Designing an Antibody Fv Against ENY2 from Ceratopteris richardii

What is the target, and what is the starting design? The target is the transcription and mRNA export factor ENY2 from the fern Ceratopteris richardii, a small, largely helical protein. The binder is an antibody Fv, a VH and a VL domain, each numbered sequentially along its own chain.

Target sequence: MRASVNRPPTPDGDEEKAAEPTLQEIINIKLIESGEKEKLKELLRERLIECGWKDEMKGYCRALTRKRGRADVTLDELIRTITPKGRSSVPDSVKAELLQRIRSFLLSAAL

Starting design: VH: EVQLVQSGAEVKKPGASVKVSCKASGYTFTDDVMHWVRQAPGQGLEWMGRIVPRSGITNYAQKFQGRVTMTRDTSISTAYMELSRLRSDDTAVYYCARSYGDYWGQGTLVTVSS VL: QSVLTQPPSVSEAPRQRVTISCSGSSSNIGDFSVHWYQQLPGKAPKLLIYYTDYRSAGVSDRFSGSKSGTSASLAISGLQSEDEADYYCAAYDSSSSERVFGGGTKLTVL

A model of the two together, with the target as the first chain:
């Protein structure tokens, strides 16, 4: 006789999305609370100097202003042009290093 | 296994030039800067400059500006450092080092003597 | 002349703790991470500590790094005879756009 076994309602996927943090949100909160997010931001800034990214972006800005003339290039135009270049110019090794540190942090936090 | 393998020891006369090579393996050569650091006998480490291998952009220590040239050949994953107008106080071990120095070459002794 | 200041030598008994200081300025240690290298005689430098307090792979947890203000410290606990070496600190310096080193510290285990 299987009658009368009432399972408690389980949250469905929509309730979980509305009520509970995603894995990304949990990781981000752990990084913030531990201070590890600030360490990673400093690491990224220094790695961008160490990989030459900063110098390459300066060179790109100079090339843009030389081609167009300095008076003809606005700050907003520079930012719009440079931003996708900046993102695409980050080396895979820098991204991999940041990911490895996040992984190591999560392992040390008792995964 | 990241490795940086440098060219062999050299003996030079004052006024000559030397070019040291550093062949990289075990990583994407164009992803990290290459630094050059020297160490005179019994002395500390001295930064000479760095090169961004993807673009060839260089930055030299002010002390070596005008005498040092750093280049690379990305097709063979090799960085080069050339120091000109050598003098006896340029006698040192010359190292290449990746990025923040997680890997170093074995060093190249350059002796400058008359 | 080194930009970062380290004591020329430090010494301590086995199994004890020693610290090696590295003093800089706001343009280097104040704003940027410190890396520490061990150099055994006749060898290339070896990374011990990077980004101030991360240990390099294979480095004992007896080694630790920290910084406060414009000064950094390398601490070595449980001193062993194989810890005898020269130790260098390094950091980026924004005022010169150069990497700068300390003058090195010779550690002796008595």
């Amino acid at each position: 006789m299987r009658a009368s076994v009432n399972r408690p309602p389980t949250p469905d996927g929509d309730e979980e999305k509305a009520a509970e943090p995603t894995l990304q949100e949990i990781i981000n909160i752990k990084l913030i609370e531990s201070g590890e997010k600030e360490k990673l931001k400093e690491l990224l800034r220094e790695r961008l100097i160490e990989c030459g990214w900063k110098d390459e972006m300066k060179g790109y800005c100079r090339a843009l202003t030389r081609k167009r003339g300095r008076a003809d290039v606005t700050l907003d135009e520079l930012i719009r042009t440079i931003t996708p270049k900046g993102r695409s110019s980050v080396p895979d090794s820098v991204k991999a290093e940041l990911l490895q540190r996040i992984r190591s942090f999560l392992l040390s936090a008792a995964l | 296994e990241v490795q940086l393998v440098q060219s062999g020891a050299e003996v030079k006369k004052p006024g000559a030039s030397v070019k040291v090579s550093c062949k990289a393996s075990g990583y994407t050569f164009t992803d990290d800067v290459m630094h050059w650091v020297r160490q005179a006998p019994g002395q500390g480490l001295e930064w000479m400059g760095r090169i961004v291998p993807r673009s060839g952009i260089t930055n030299y220590a002010q002390k070596f500006q005008g005498r040092v040239t750093m280049t690379r050949d990305t097709s063979i994953s090799t960085a080069y450092m050339e120091l000109s107008r050598l003098r006896s106080d340029d006698t040192a071990v010359y190292y290449c080092a990746r990025s923040y120095g997680d890997y170093w070459g074995q060093g190249t002794l350059v002796t400058v003597s008359s | 002349q080194s930009v970062l200041t380290q004591p020329p030598s430090v010494s301590e008994a086995p199994r004890q703790r020693v610290t090696i200081s590295c003093s800089g300025s706001s343009s280097n240690i104040g704003d940027f991470s410190v890396h520490w290298y061990q150099q055994l005689p006749g060898k290339a430098p070896k990374l011990l500590i990077y980004y101030t307090d991360y240990r390099s792979a294979g480095v004992s947890d007896r080694f630790s790094g920290s910084k406060s203000g414009t000064s950094a410290s390398l601490a070595i606990s449980g001193l062993q005879s194989e810890d005898e070496a020269d130790y260098y600190c390094a950091a980026y310096d924004s005022s010169s756009s150069e990497r700068v080193f300390g003058g090195g510290t010779k550690l002796t285990v008595l």

How does the starting design sit? In the predicted pose, VH covers the target from Arg47 to Glu56 and reaches Pro91, Ser93 and Glu97. VH Asp32 pairs with Arg47, VH Arg50 with Asp55, and VH Arg54 with Glu56. VL lies alongside, over Glu36 to Glu50 and Arg101, with VL Asp53 pairing with Lys39 and VL Arg99 with Glu50. Much of this surface is acidic, with a few basic residues between. All of it is computed, not measured: every effect described here rests on how a structure prediction model rates the interface.

What happens in the first round, when VH takes the change D32W? Asp32 sits in CDR-H1 and forms a salt bridge with target Arg47. Tryptophan is large, aromatic and uncharged.

Result: predicted affinity is lower, and the working design stays as it was. The model gives no reliable placement for Trp32, so its contacts can't be read. Losing the charge pairing with Arg47 is probably part of the cost.

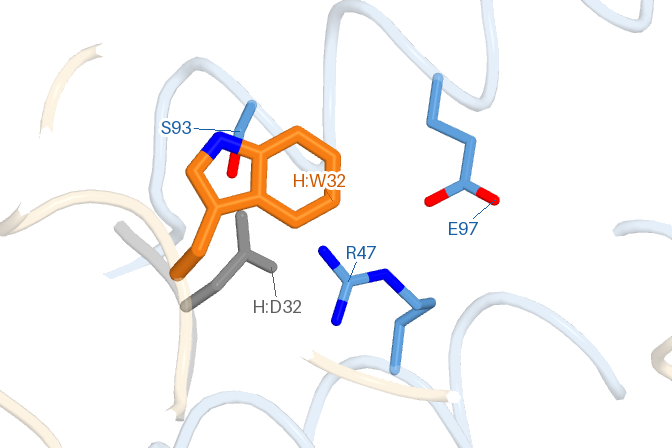
Close-up of VH D32W laid onto the earlier design's pose, with the old side chain gray, the new one orange and target residues Arg47, Ser93 and Glu97 blue. Dashes in these pictures mark polar contacts in a single prediction; the text goes by what most predictions agree on, which may be fewer bonds.

Can the CDR-H3 loop take an acid, through the VH change S99D? Ser99 makes only slight contact with target Arg47 and Glu50, one basic and one acidic.

Result: predicted affinity is much lower, so Ser99 stays. The new pose is too uncertain to interpret, but a negative charge near Glu50 may well be repelled.

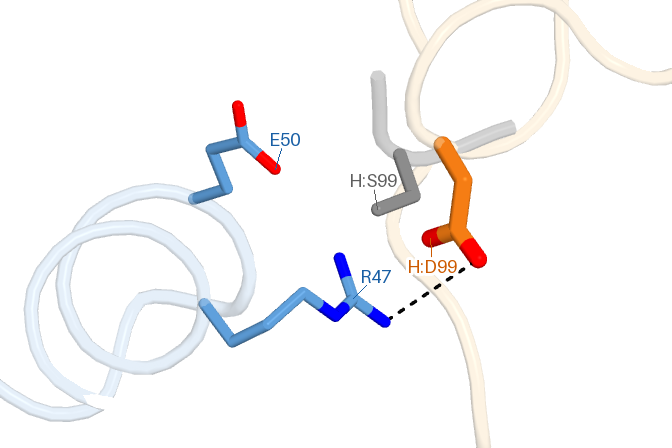
Close-up of VH S99D with target residues Arg47 and Glu50.

How much does the neighboring tyrosine matter, if VH takes Y100V? Tyr100, also in CDR-H3, hydrogen-bonds to target Glu97, which valine's side chain can't do.

Result: predicted affinity is about the same, and the working design keeps Tyr100. Val100 only grazes Glu50, while VL Tyr54 gains packing on Lys39. The hydrogen bond to Glu97 seems to contribute little here, or its loss is offset elsewhere.

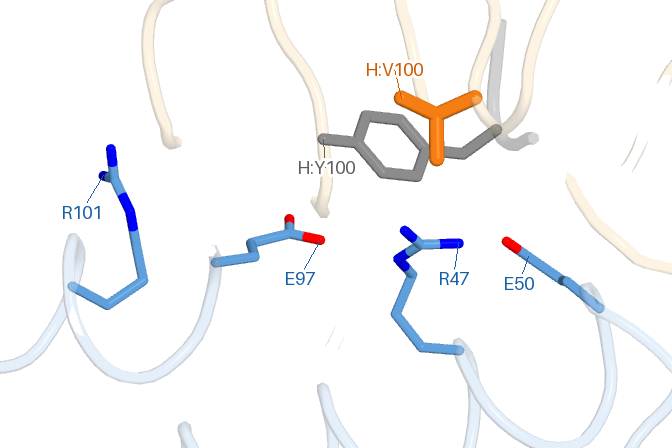
Close-up of VH Y100V with target residues Arg47, Glu50, Glu97 and Arg101.

What if VL takes F32H? Phe32 is in CDR-L1 and packs against target Arg45 and Glu46, two charged residues.

Result: predicted affinity is higher, and F32H joins the working design. His32 hydrogen-bonds to Glu46 and still packs on it, though the packing on Arg45 is gone. A ring that can also form a polar contact probably suits this charged spot better than a purely greasy one.

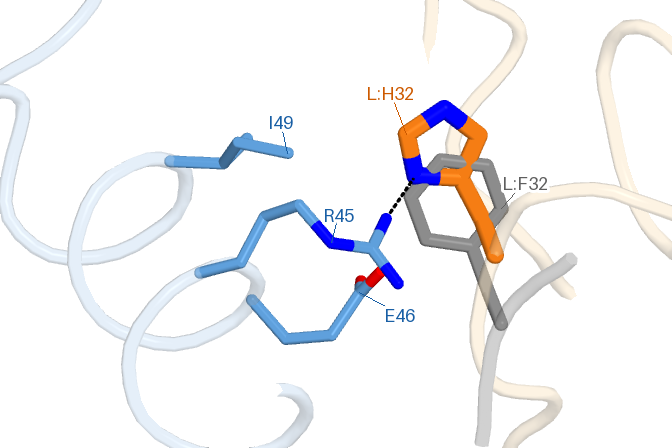
Close-up of VL F32H with target residues Arg45, Glu46 and Ile49.

Back on VH, what does I57T do? Ile57 is in CDR-H2 and packs on target Asp55 and Glu56. Threonine is smaller and more polar.

Result: predicted affinity drops steeply, and Ile57 stays. There is no dependable pose to examine. In this setting, the lost packing surface is a possible cause.

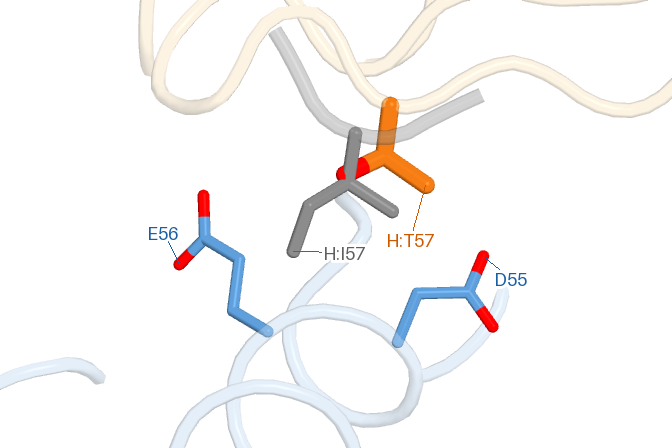
Close-up of VH I57T with target residues Asp55 and Glu56.

What about two neighbors in CDR-H1 at once, VH D32Y/V33S? Asp32 still pairs with target Arg47. Val33 packs on Glu50 and shares a backbone-to-backbone hydrogen bond with it.

Result: predicted affinity is much lower, and neither change is kept. Yet the contacts look reasonable: Tyr32 packs on Arg47 and Ser93, and Ser33 hydrogen-bonds to Glu50. VH Val52 does lose its packing on Asp55 and Glu56, but the contacts don't clearly explain so large a fall.

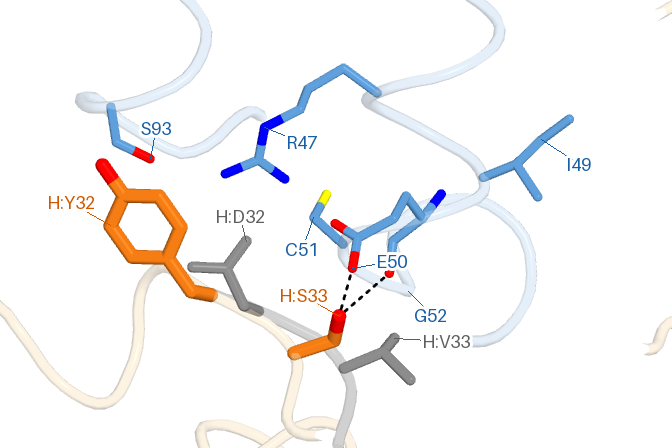
Close-up of VH D32Y/V33S with target residues Arg47, Ile49, Glu50, Cys51, Gly52 and Ser93.

Would a full positive charge do more than histidine, through VL H32K? His32 hydrogen-bonds to and packs on target Glu46, so a lysine might be expected to find a partner there.

Result: predicted affinity is much lower, and His32 stays. Lys32 makes only marginal contact with Glu46. Some contacts appear elsewhere and others vanish, including the VH Asp31 hydrogen bond to Ser93. Opposite charge alone evidently doesn't secure this position; losing the ring may matter.

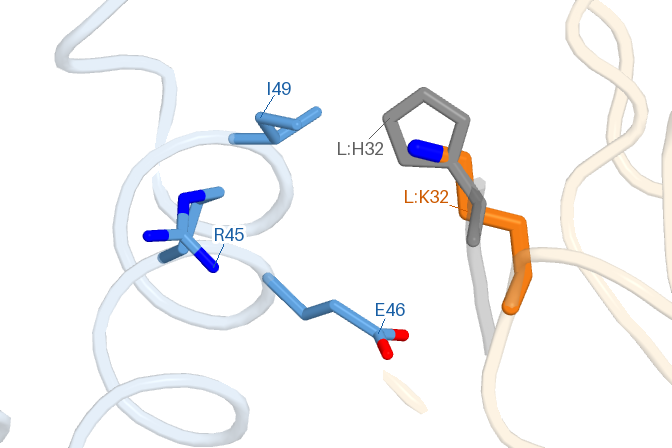
Close-up of VL H32K with target residues Arg45, Glu46 and Ile49.

How does CDR-H2 respond to VH V52N/R54Y? Val52 packs on target Gly52, Asp55 and Glu56, while Arg54 forms a salt bridge with Glu56.

Result: predicted affinity is much lower, and both original residues remain. The model doesn't settle on a trustworthy pose. Polar Asn52 may be a poor replacement for a packing residue, but the two changes can't be separated.

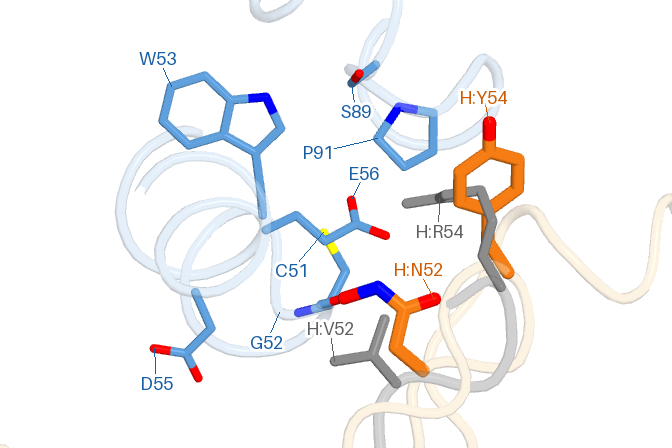
Close-up of VH V52N/R54Y with target residues Cys51, Gly52, Trp53, Asp55, Glu56, Ser89 and Pro91.

What if the charge at that arginine is reversed, with VH R54E alongside VL D31L? Arg54 pairs with target Glu56. VL Asp31, in CDR-L1, hydrogen-bonds to Arg45 through its backbone.

Result: predicted affinity falls sharply, and the working design is unchanged. New contacts can't be assigned with confidence. Glu54 would place one acid near another, a likely source of repulsion, though the share of each change is unknown.

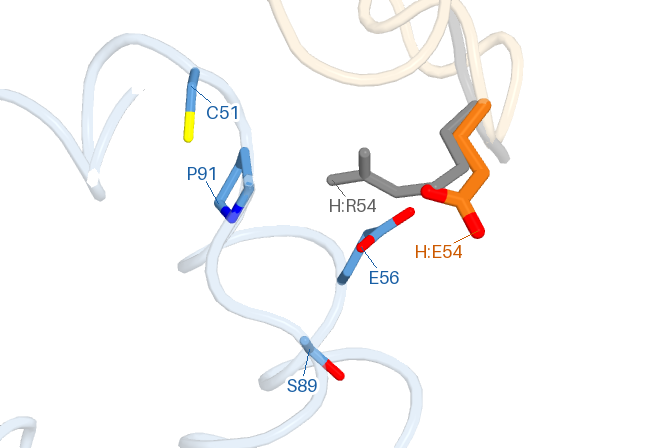
Close-up of VH R54E with target residues Cys51, Glu56, Ser89 and Pro91.

What if three changes already seen are made together, VH D32Y/V33S/I57T? In the working design, Asp32 pairs with target Arg47, Val33 packs on and hydrogen-bonds to Glu50, and Ile57 packs on Asp55 and Glu56.

Result: predicted affinity is higher, and all three join VL F32H in the working design. The pose shifts. Tyr32 packs on Arg47, Ser33 hydrogen-bonds to Glu50, and Thr57 hydrogen-bonds to Asp55. The VH Arg50 salt bridge with Asp55 is lost, while VH Ser55 gains a hydrogen bond to Asp55. Thr57 lowers the prediction alone but raises it beside Tyr32 and Ser33, so its value depends on its neighbors, perhaps through the shifted pose.

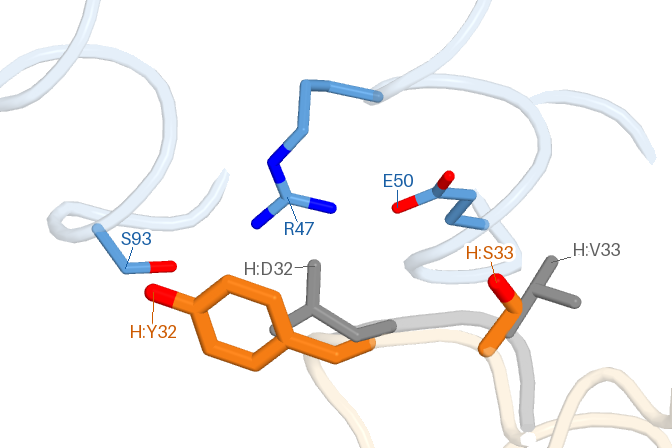
Close-up of VH D32Y/V33S, the old binder laid onto the new pose, with target residues Arg47, Glu50 and Ser93.

Can the new serine become greasy, in VH S33I combined with VL D53N? Ser33 hydrogen-bonds to and packs on target Glu50. VL Asp53, in CDR-L2, forms a salt bridge with Lys39.

Result: predicted affinity is much lower, and neither change is carried forward. The pose is unreliable. Isoleucine's side chain can't hydrogen-bond to Glu50 and asparagine lacks the charge to pair with Lys39, so either loss could contribute.

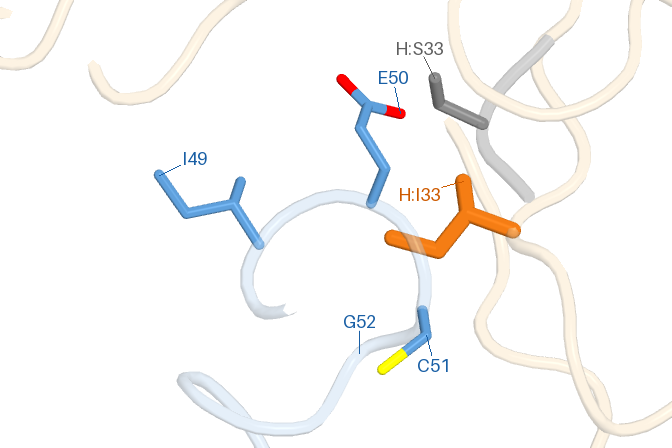
Close-up of VH S33I with target residues Ile49, Glu50, Cys51 and Gly52.

What follows from VH R50E with VL Y51V? After the shift, Arg50 only brushes target Ile49. VL Tyr51, in CDR-L2, packs on Glu42 and Leu43.

Result: predicted affinity barely moves, and the working design stays as it is. Glu50 of VH comes close to target Glu46, an unfavorable pairing of like charges, and VL Val51 packs on Lys39 instead. VH Tyr100 gains packing on Leu43 and Glu46 but loses its hydrogen bond to Glu97. Gains and losses may simply cancel.

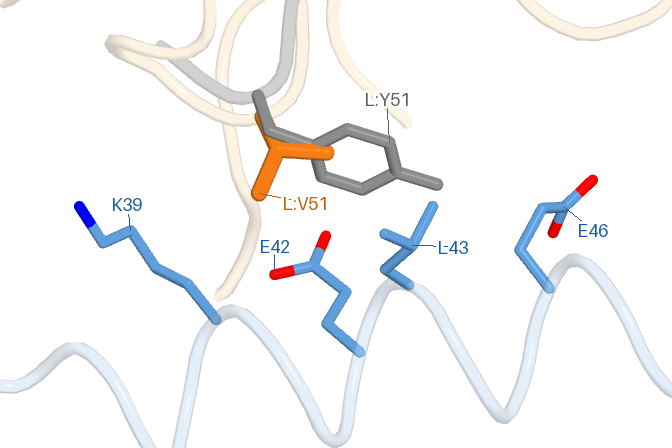
Close-up of VL Y51V with target residues Lys39, Glu42, Leu43 and Glu46.

What do an aromatic in CDR-H2 and a positive charge in CDR-H3 bring, as VH R54F/Y100R? Arg54 now packs on target Cys51 and hydrogen-bonds to its backbone. Tyr100 hydrogen-bonds to Glu97.

Result: predicted affinity is higher, and both changes enter the working design. Phe54 packs on Cys51, Gly52 and Glu56. Arg100 forms a salt bridge with Glu97, despite lying near the like-charged Arg47. Broader packing and the new charge pairing plausibly both help, but this round doesn't divide the credit.

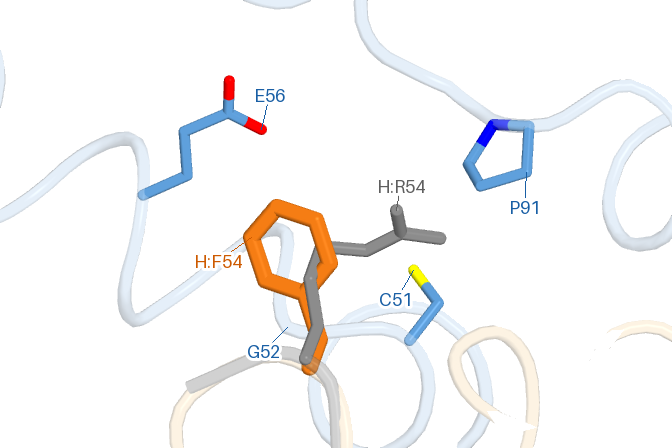
Close-up of VH R54F with target residues Cys51, Gly52, Glu56 and Pro91.

Is a larger aromatic useful in CDR-L2, through VL Y54W? Tyr54 hydrogen-bonds to target Glu36 and packs on Glu36, Lys39 and Arg101.

Result: predicted affinity is essentially unchanged, and Tyr54 stays. Trp54 keeps all those contacts and adds packing on Leu40 and Leu43, but VL Asp53 ends up near the like-charged Glu36. That may offset the extra packing.

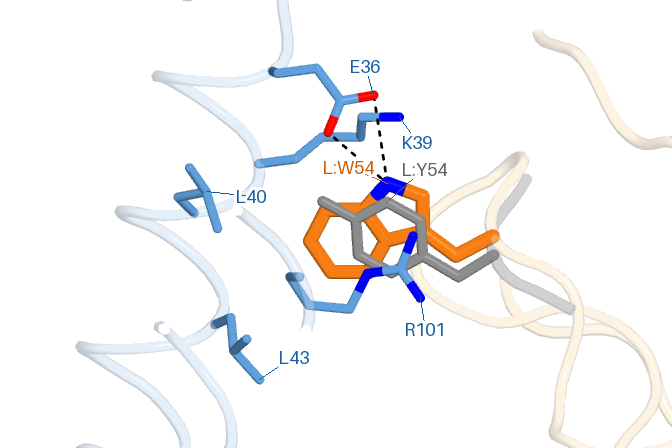
Close-up of VL Y54W with target residues Glu36, Lys39, Leu40, Leu43 and Arg101.

How do VH V52H/T57E and VL Y50L fare together? Val52 lightly touches target residues from Ile49 to Gly52, plus Asp55. Thr57 hydrogen-bonds to Asp55. VL Tyr50, a framework residue beside CDR-L2, hydrogen-bonds to Arg101.

Result: predicted affinity is much lower, and none of the three is adopted. No clear pose emerges. Glu57 would probably be repelled by Asp55, and leucine can't replace tyrosine's hydrogen bond, but the damage can't be apportioned.

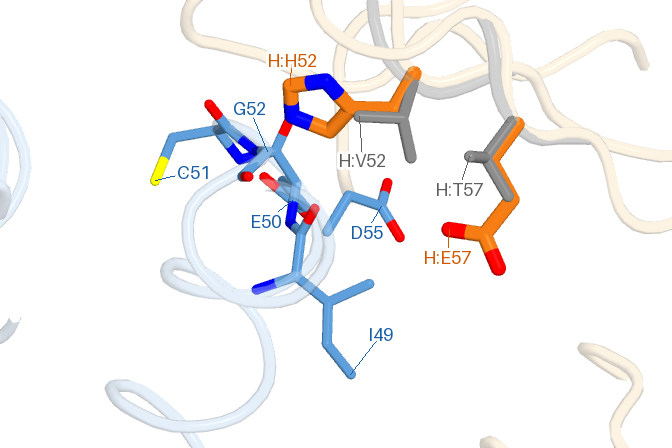
Close-up of VH V52H/T57E laid onto the earlier design's pose, with target residues Ile49, Glu50, Cys51, Gly52 and Asp55.

And VH T30S/S33R/T57I? Thr30 barely meets target Glu50 and Cys51, Ser33 hydrogen-bonds to and packs on Glu50, and Thr57 hydrogen-bonds to Asp55.

Result: predicted affinity is again much lower, and the working design keeps its residues. The placement is too uncertain to read. Ile57 gives up the hydrogen bond to Asp55, which may hurt. Arg33 has a charge opposite to Glu50's, so charge doesn't explain the result, though its bulk might.

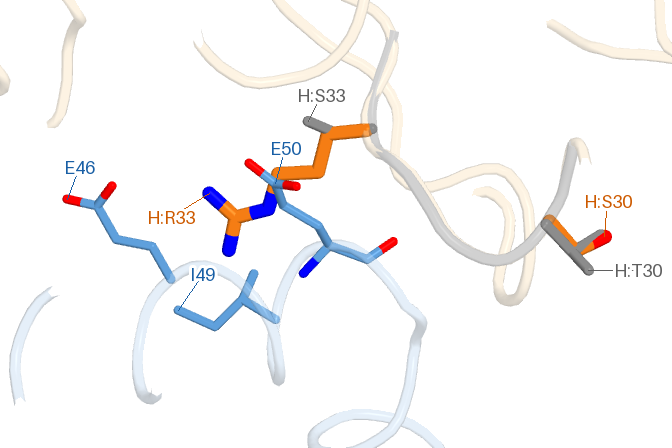
Close-up of VH T30S/S33R laid onto the earlier design's pose, with target residues Glu46, Ile49 and Glu50.

What do VH F54Y and VL S33D/Y50W do as a set? Phe54 packs on target Cys51, Gly52 and Glu56. VL Ser33, in CDR-L1, hydrogen-bonds to Glu42 through both backbone and side chain. VL Tyr50 hydrogen-bonds to Arg101.

Result: predicted affinity is much lower, and all three are dropped. Their contacts can't be placed reliably. Asp33 would set an acid against Glu42, a likely penalty, but the three effects remain entangled.

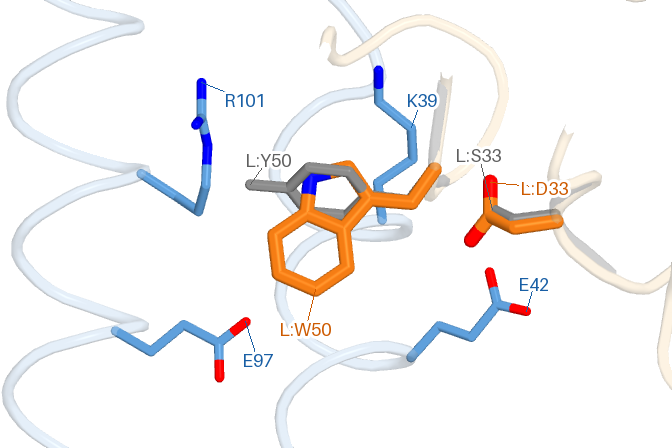
Close-up of VL S33D/Y50W laid onto the earlier design's pose, with target residues Lys39, Glu42, Glu97 and Arg101.

Which design finishes best? It is the one from the R54F/Y100R round, carrying VH D32Y/V33S/R54F/I57T/Y100R and VL F32H. Its predicted affinity is far higher than the starting design's, and its predicted pose is confident.

Final design: VH: EVQLVQSGAEVKKPGASVKVSCKASGYTFTDYSMHWVRQAPGQGLEWMGRIVPFSGTTNYAQKFQGRVTMTRDTSISTAYMELSRLRSDDTAVYYCARSRGDYWGQGTLVTVSS VL: QSVLTQPPSVSEAPRQRVTISCSGSSSNIGDHSVHWYQQLPGKAPKLLIYYTDYRSAGVSDRFSGSKSGTSASLAISGLQSEDEADYYCAAYDSSSSERVFGGGTKLTVL

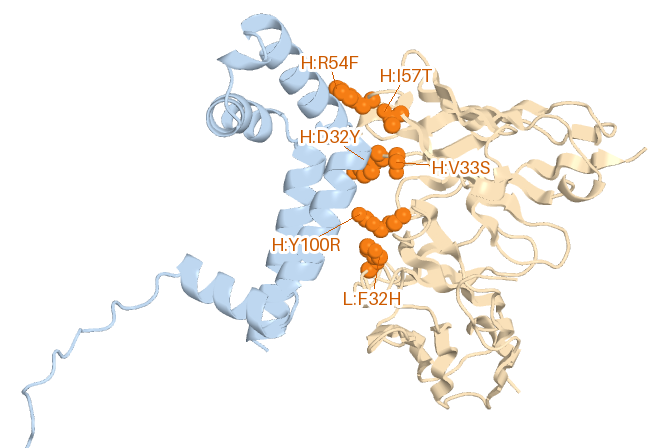
The whole final complex, target pale blue and binder pale orange, with the side chains that differ from the start shown as orange spheres.

What does this target want from a binder? The predictions favor small polar side chains facing its acidic residues: VH Ser33 at Glu50, VH Thr57 at Asp55 and VL Ser33 at Glu42. VH Tyr32, Ser33 and Thr57 work as a set; Thr57 alone, or the other two without it, does much worse.

Where do rings and charges belong? VL position 32 favors histidine at Glu46 over phenylalanine or lysine, each tested singly. VL position 54 accepts tyrosine or tryptophan equally, and VL Tyr50 looks worth keeping at Arg101, though its replacements were only tried in combinations. VH Phe54 on Cys51 and Gly52 and VH Arg100 at Glu97 are favored as a pair. VL Asp53, opposite Lys39, also seems worth keeping, on similarly combined evidence.

What should be avoided? Chiefly, added acids near the target's own. VH S99D is the clearest case, since it was tested alone; acids at VH 54, VH 57 and VL 33 appear only in combinations that do much worse. The rule isn't absolute, as VH R50E with VL Y51V changes little. Nor is positive charge a universal remedy, as VL H32K shows. Polar replacements for VH Val52 also look unpromising, though never tested alone.